# Fitting a nanobody to a DUF4440 domain

How does a binder hold a site lined with oily and aromatic side chains but bordered by acidic ones? It must shield the nonpolar surface from water without stranding polar groups. That is the problem posed by this DUF4440 domain-containing protein from Micrococcales.

Target sequence: MAGDVAELDSILADEFTLTHMTGYVQSKAEWLDAIDTGQMQYHRMETMEATINTEGTTPGLTARTLTDATIWGSRATWRLTLRSWFEPHEDEWVITRTVASTW

Starting nanobody: QVQLVESGGGLVQPGGSLRLSCAASGFTFSIDSMNWYRQVPGQGLEWVTSISYDGSTNYADSVKGRFTVSRDNPKSTVSLQMNSLKPEDTGVYYCMALVVGPIPYFHWGQGTQVTVSS

The two are predicted to dock like this:
């Protein structure tokens, strides 16, 4: 499995949550631990389309992706629509929430 | 340790040219596209141009034919050649990397000032 928990840690707010396609809401600590221990292994990620909204009260990013990942032992190419919300932190943007659905 | 550093801004007369550079370093995940945005005084961010990982380019109508985005030394540096500059091109130019990780995200540079003044 290839993952870089340090880079992910730097772009995520402390209160970050990841909502999986199943509806399960995973905390930042839980998600990064799953990556670090190999329970979630991300092999290849491709963005098919992405939309960035830089206006309004909650900046966001919506992307359709193909994610080759092993999730609790099941490897597949997952077709995920990932919708993320951002907030400013110092001079950077950090993600506060990502919600996954299928496409 | 992820960094995007813009350079090449400055003061130029109308009709002149500038070449901006954006150097990317410290990325662990693949960059899907490199993008230029500008902040015009008194207005919001305006998308200027994009270059995708495969070399495909797109331009805003306001700069088409005058600006050319390219990759220098294929992986780490993107350049923006700006010709026939107009006062309305004045602004802070930001490089932005759209990154493909387990979730997609973006990084912004700190910007470089371009001033077109007669």
């Amino acid at each position: 499995m290839a993952g870089d928990v340090a880079e992910l840690d730097s772009i995520l707010a402390d209160e970050f949550t990841l909502t999986h396609m199943t509806g399960y809401v995973q905390s930042k600590a839980e998600w990064l631990d799953a990556i670090d221990t190999g329970q979630m292994q991300y092999h290849r990620m491709e963005t098919m389309e992405a939309t960035i909204n830089t206006e309004g009260t909650t900046p966001g990013l919506t992307a359709r992706t193909l994610t080759d990942a092993t999730i609790w032992g099941s490897r597949a190419t997952w077709r995920l629509t990932l919708r993320s919300w951002f907030e400013p932190h110092e001079d950077e943007w950090v993600i506060t929430r990502t919600v996954a659905s299928t496409w | 340790q992820v960094q995007l550093v813009e350079s090449g801004g400055g003061l130029v007369q109308p009709g002149g040219s500038l070449r901006l550079s954006c150097a990317a370093s410290g990325f662990t995940f693949s960059i899907d596209s490199m993008n230029w945005y500008r902040q015009v005084p008194g207005q919001g961010l305006e998308w200027v141009t994009s270059i995708s990982y495969d070399g495909s380019t797109n331009y805003a109508d306001s700069v088409k034919g005058r600006f050319t985005v390219s990759r220098d030394n294929p992986k780490s540096t993107v350049s923006l050649q700006m010709n026939s500059l107009k006062p309305e091109d004045t602004g802070v130019y930001y490089c932005m990397a759209l990154v493909v990780g387990p979730i997609p995200y973006f990084h912004w540079g700190q910007g470089t000032q371009v001033t077109v003044s007669s």

Every structure here is a prediction, and every statement about binding is inferred from those predictions, never measured. Numbering runs sequentially along each chain, not by an antibody scheme. Each design is compared with the best so far, called the reference, which begins as the starting nanobody.

## 1. G101Y

The binder's G101, in CDR3, only grazes the target's M45. How does a tyrosine here alter the interaction?

The predicted interaction is diminished, and the reference stands. The nanobody has no reliable placement, so we can only suppose that the bulky ring is hard to accommodate.

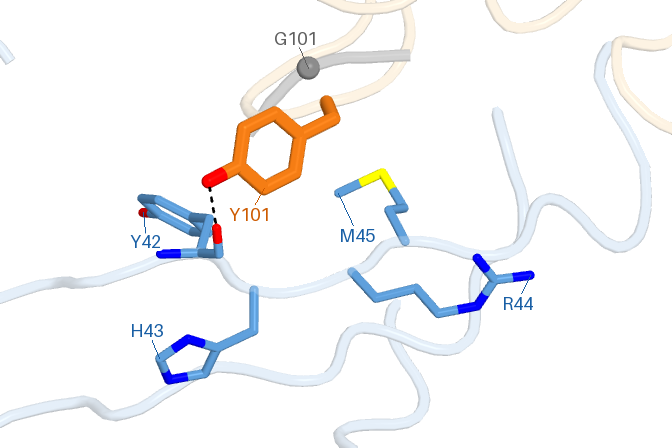
G101Y near target Y42, H43, R44 and M45, with the old side chain gray, the new one orange and target residues blue. The close-ups each come from a single predicted structure, whose polar contacts are dashed; the description keeps to bonds found in a majority of the models.

## 2. I103H and H107I

In CDR3, I103 packs against target F16, W31, I95 and T98, while H107 brushes target I11 and E92. What happens to affinity with histidine at 103 and isoleucine at 107?

Predicted affinity falls sharply, and both swaps are discarded. No clear binding arrangement emerges. A polar ring probably suits the greasy surroundings of 103 poorly, though either swap could be responsible.

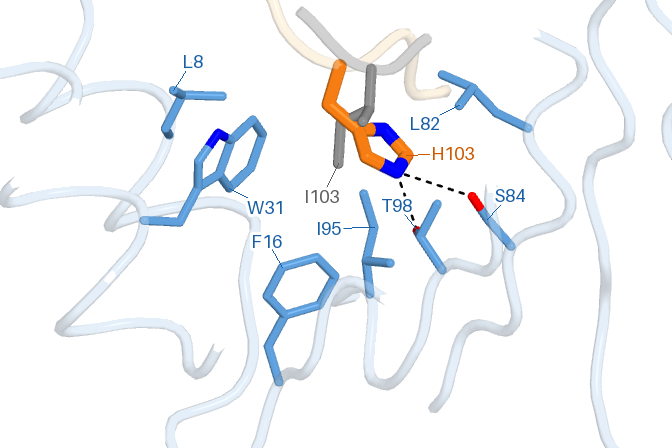
I103H among target F16, W31, I95 and T98.

## 3. T28H and Y105L

T28 in CDR1 touches target D4 and hydrogen-bonds to target E7. Y105 in CDR3 also bonds to E7 and packs on target I11. How does replacing them with histidine and leucine alter recognition?

Modelled recognition worsens, so the reference stays. The complex is too uncertain to inspect. Both hydroxyls that could bond to E7 are gone, which may matter, but the effects cannot be separated.

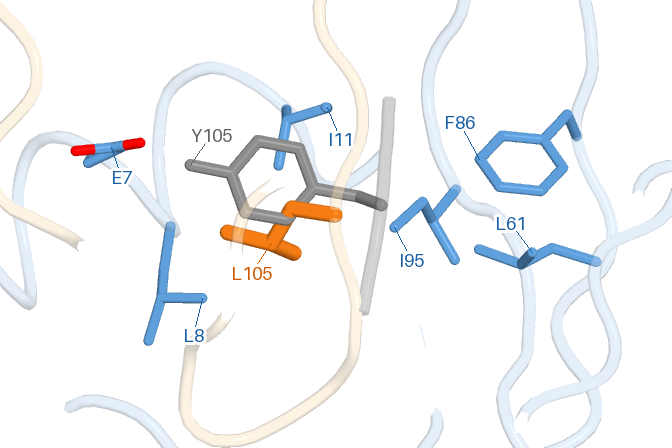
Y105L near target E7, I11, F86 and I95.

## 4. P102A and P104N

In CDR3, P102 rests on target L8, W31 and Y42, and P104 on target A63, T65 and L82. With alanine at 102 and asparagine at 104, is binding predicted to drop?

Yes, it is, and the prolines stay. The model finds no dependable fit. Proline both stiffens a loop and offers nonpolar surface, and the paired swaps may sacrifice both benefits.

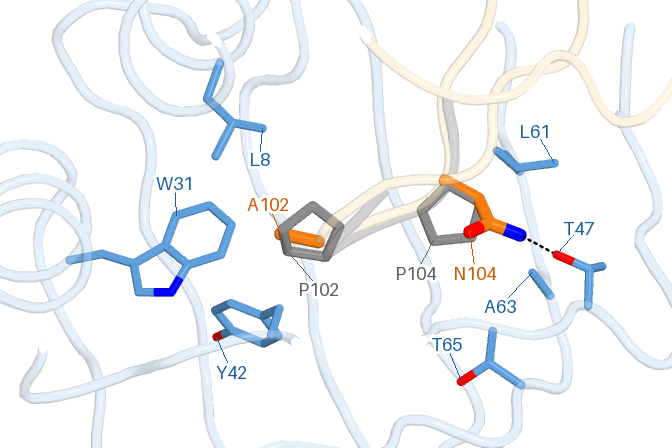
P102A and P104N near target L8, W31, Y42, A63 and T65.

## 5. S56N and F106W

S56 in CDR2 makes no lasting contact, while F106 in CDR3 packs on target I52, F86 and W93. In which direction do asparagine at 56 and tryptophan at 106 push binding?

Upward, by prediction, and this design becomes the reference. W106 keeps those partners and adds target T54, P59 and L61, while N56 still has none. Elsewhere, binder D32 gains a hydrogen bond to target T47, and binder V100 leaves target M45 and E46. The larger ring plausibly covers more nonpolar surface, though this pair alone cannot assign credit.

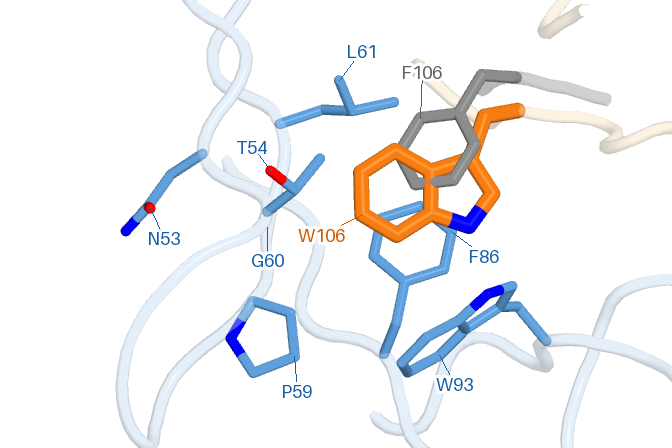
F106W beside target T54, P59, L61, F86 and W93.

## 6. I103S and W106V

The binder's I103 sits against target F16 and W31, and its W106 spans target I52 to W93. With serine and valine in their places, is binding increased, decreased or unchanged?

Expected binding is greatly decreased, and neither swap is kept. The nanobody no longer docks convincingly. Shrinking both side chains probably leaves hydrophobic surface uncovered.

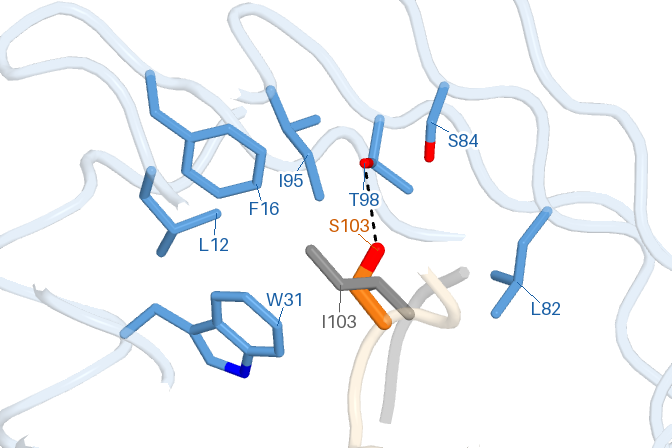
I103S among target F16, W31, L82, I95 and T98.

## 7. G101R

The binder's G101 still makes only glancing contact with target M45. How does arginine alter the interaction?

The predicted interaction is enhanced, giving a new reference. R101 forms a salt bridge with target E7, as binder T28 gives up its hydrogen bonds to that residue. Binder Y105 also gains a hydrogen bond to the backbone of target W93. The charge pairing may help, but so may these wider adjustments.

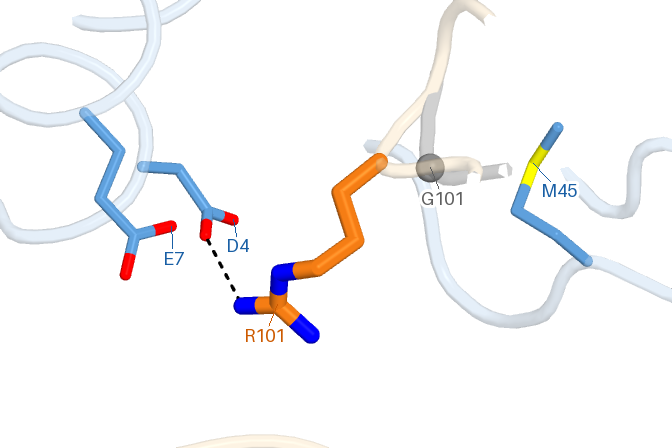
G101R near target D4, E7 and M45.

## 8. Y105E and W106I

Binder Y105 now packs on target I11, F86, W93 and I95, and neighbouring W106 also touches F86 and W93. What happens to affinity with glutamate at 105 and isoleucine at 106?

Computed affinity falls steeply, leaving the reference in place. No trustworthy complex appears. Together the swaps remove both rings and bring a charge to an oily patch, a likely source of trouble.

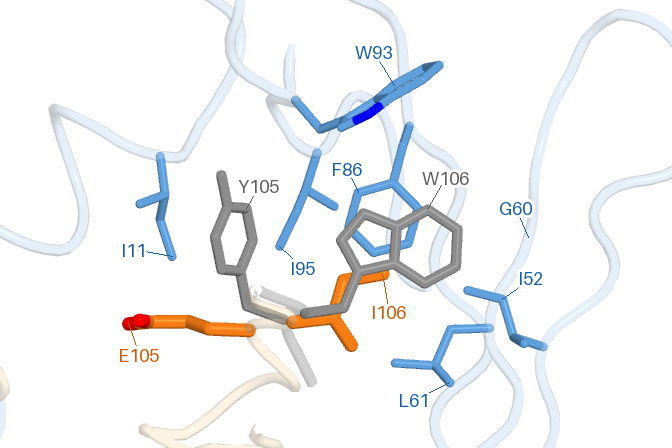
Y105E and W106I near target I11, I52, L61, F86 and W93.

## 9. F29W

F29 in CDR1 began against the target's helix at E7 and L8, but has no persistent contact in this reference. How does tryptophan alter recognition?

Predicted recognition worsens greatly, so F29 stays. W29 packs on target E7 and hydrogen-bonds to it, while binder L98 loses target A50. These contacts hardly explain so large a setback, and they show that an added hydrogen bond guarantees nothing.

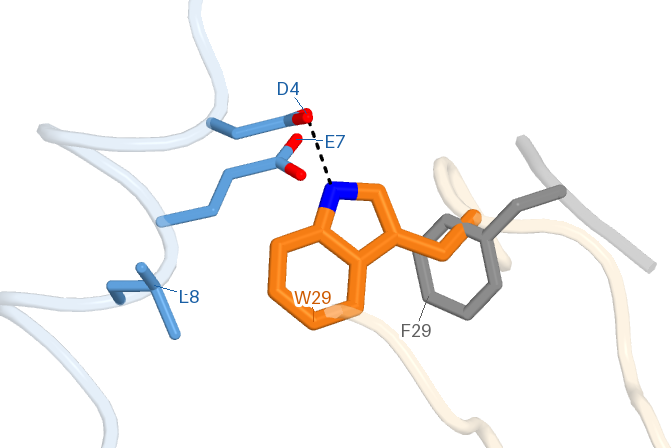
F29W beside target D4, E7 and L8.

## 10. V99N

V99 in CDR3 has no regular partner on the target. If it becomes asparagine, is binding predicted to drop?

Yes, by a wide margin, and the swap is set aside. N99 has no partner either, but contacts shift around it: binder D32 loses its hydrogen bond to target T47, while binder T28 regains one to target E7. Valine may support the loop's shape from within, though the contacts do not establish this.

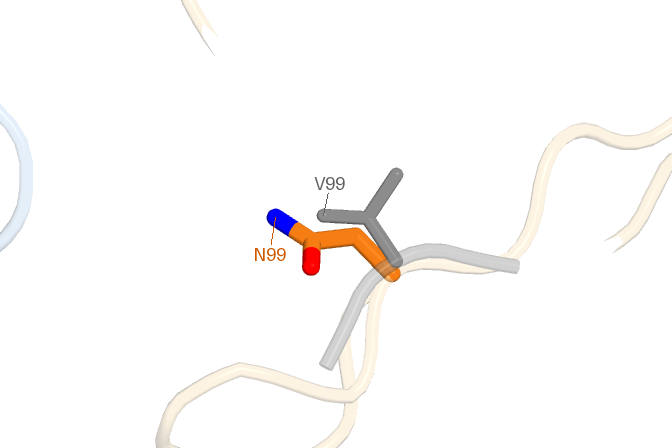
V99N, with no target residue close enough to be drawn.

## 11. Y105K

The binder's Y105 lies against target I11, F86, W93 and I95 and bonds to the W93 backbone. In which direction does lysine push binding?

Far downward in the prediction, so tyrosine remains. The binder's position becomes uncertain. This swap isolates position 105, and together with the leucine and glutamate designs it suggests a need for the ring, its hydroxyl or both.

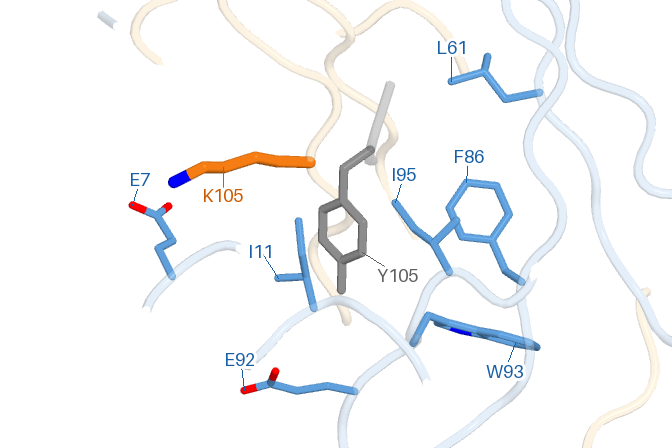
Y105K near target E7, I11, F86, W93 and I95.

## 12. R101N

The binder's R101 holds a salt bridge to target E7. With asparagine there, is binding increased, decreased or unchanged?

Modelled binding is decreased, and the reference holds. N101 touches target A2 and hydrogen-bonds to the backbone of target G3. Contacts so near the chain's end, which is often mobile, may be worth little.

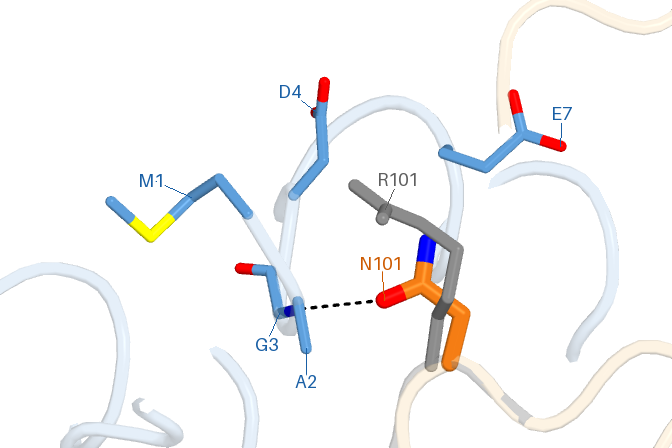
R101N near target A2, G3, D4 and E7.

## 13. R101T

Start again from binder R101, paired with target E7. How does threonine alter the interaction?

The computed interaction is enhanced, and this becomes the reference. T101 merely skims target I11 and M45, so the salt bridge proves dispensable. Binder T28 now packs on target E7 and binder F29 on target L8 and I11, although binder L98 and P104 lose target L61. Compact, branched threonine may let CDR1 settle against the helix in a way the other residues tried here do not.

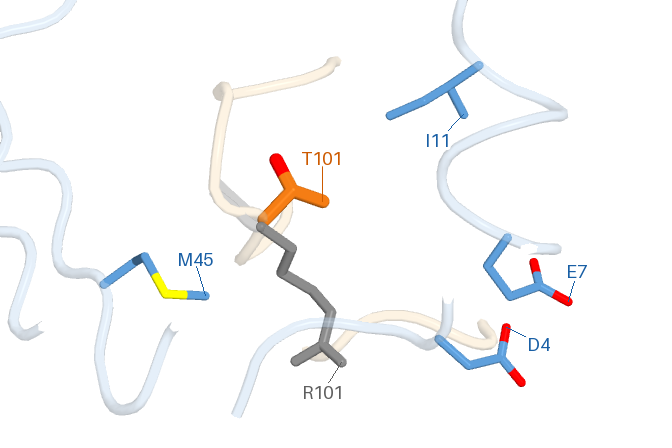
R101T near target D4, E7, I11 and M45.

## 14. T28L and F29H

In CDR1, T28 packs on target E7, and F29 on target G3, E7, L8 and I11. What happens to affinity with leucine at 28 and histidine at 29?

Predicted affinity falls, and neither swap carries forward. L28 scarcely reaches E7, while H29 hydrogen-bonds to it but loses L8 and I11. As with tryptophan at 29, bonding to E7 brings no overall gain. Lost nonpolar packing may contribute, though the swaps were made together.

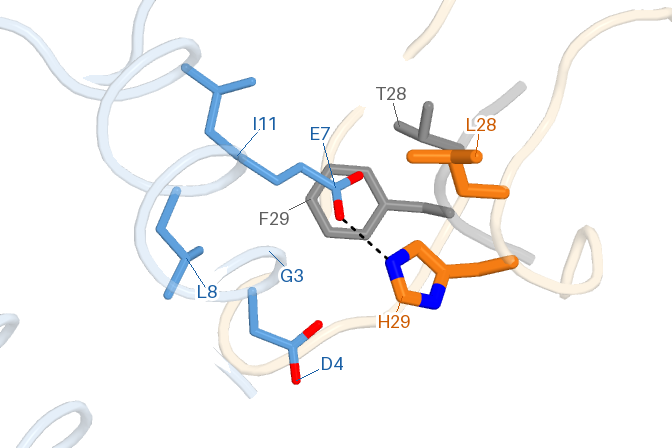
T28L and F29H beside target G3, E7, L8 and I11.

## 15. W106F

The binder's W106 covers target I52, P59, G60, L61, F86 and W93. How does returning to phenylalanine alter recognition?

Predicted recognition worsens sharply, so tryptophan stays. F106 retains L61, F86 and W93 but misses I52, P59 and G60. This single swap suggests that the larger ring's reach matters, and that it drove the gain in design 5.

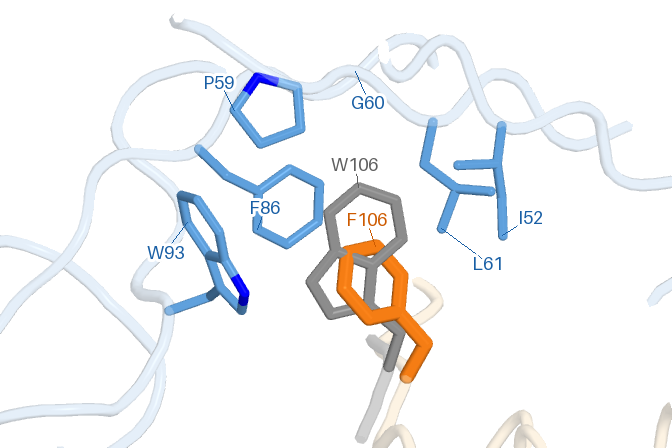
W106F among target I52, P59, G60, L61, F86 and W93.

## 16. S33V and V100Q

S33 in CDR1 has no stable contact, and V100 in CDR3 packs on target M45. With valine at 33 and glutamine at 100, is binding predicted to drop?

No, it is predicted to rise, making this the reference. Q100 keeps the packing and adds a hydrogen bond to the M45 backbone, while V33 lightly touches target T47. Binder T101 also meets target L8, though binder D54 approaches the like-charged target E46. An amide suits exposed strand backbone, but neither swap is tested alone.

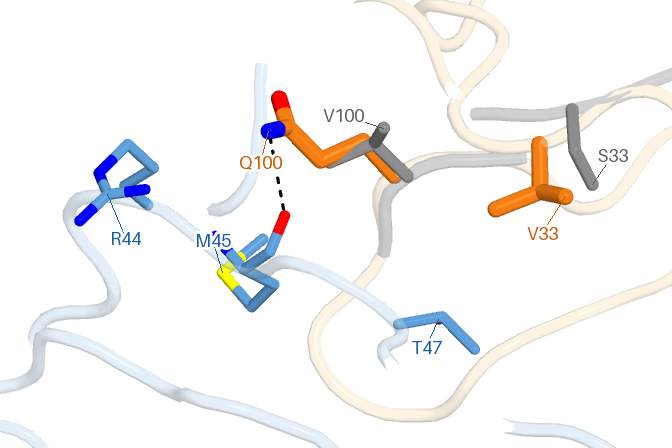
S33V and V100Q near target R44, M45 and T47.

## 17. D32F and W106L

D32 in CDR1 hydrogen-bonds to the side chain and backbone of target T47, and binder W106 covers the patch around target L61 and F86. In which direction do phenylalanine at 32 and leucine at 106 push binding?

Steeply downward, as modelled, and the reference is retained. No credible docking remains. Phenylalanine cannot make aspartate's hydrogen bonds and leucine lacks tryptophan's reach, so both may contribute.

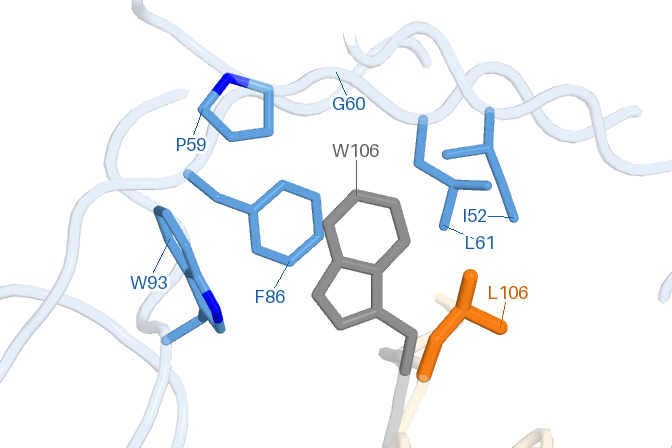
W106L among target I52, P59, L61, F86 and W93.

## What this target wants

The best is design 16, which differs from the start by S33V, S56N, V100Q, G101T and F106W. Its interface is modelled with confidence, and its predicted binding is far better than the start's.

Final nanobody: QVQLVESGGGLVQPGGSLRLSCAASGFTFSIDVMNWYRQVPGQGLEWVTSISYDGNTNYADSVKGRFTVSRDNPKSTVSLQMNSLKPEDTGVYYCMALVQTPIPYWHWGQGTQVTVSS

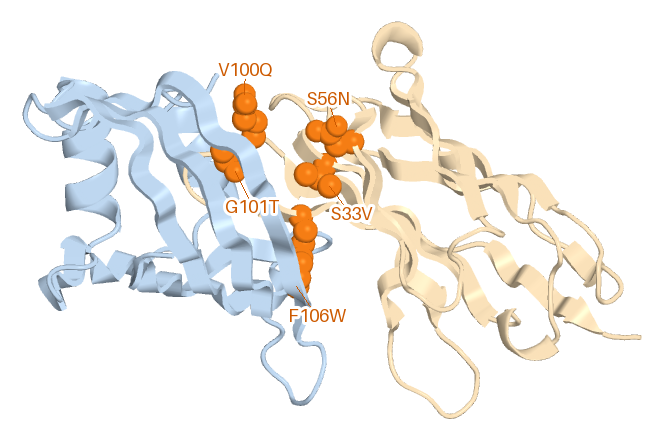
The whole final complex, with the target pale blue, the binder pale orange and side chains that differ from the start as orange spheres.

The predictions favor a largely hydrophobic CDR3. The firmest preferences are tryptophan at 106, spanning target I52, P59, L61, F86 and W93, and tyrosine at 105, against target I11 and the W93 backbone. P102, I103 and P104 carry the packing around target W31, F16 and L82, though they were changed only in paired swaps.

At the margins, the models favor threonine at 101, phenylalanine at 29 against the helix, and valine at 99 despite its lack of direct contact. They also support, less directly, polar partners for the target's strand: D32 for T47 and Q100 for M45.

They disfavor smaller side chains at 106, charge at 105, polar replacements at 103, and chasing bonds to target E7 at the expense of nonpolar fit.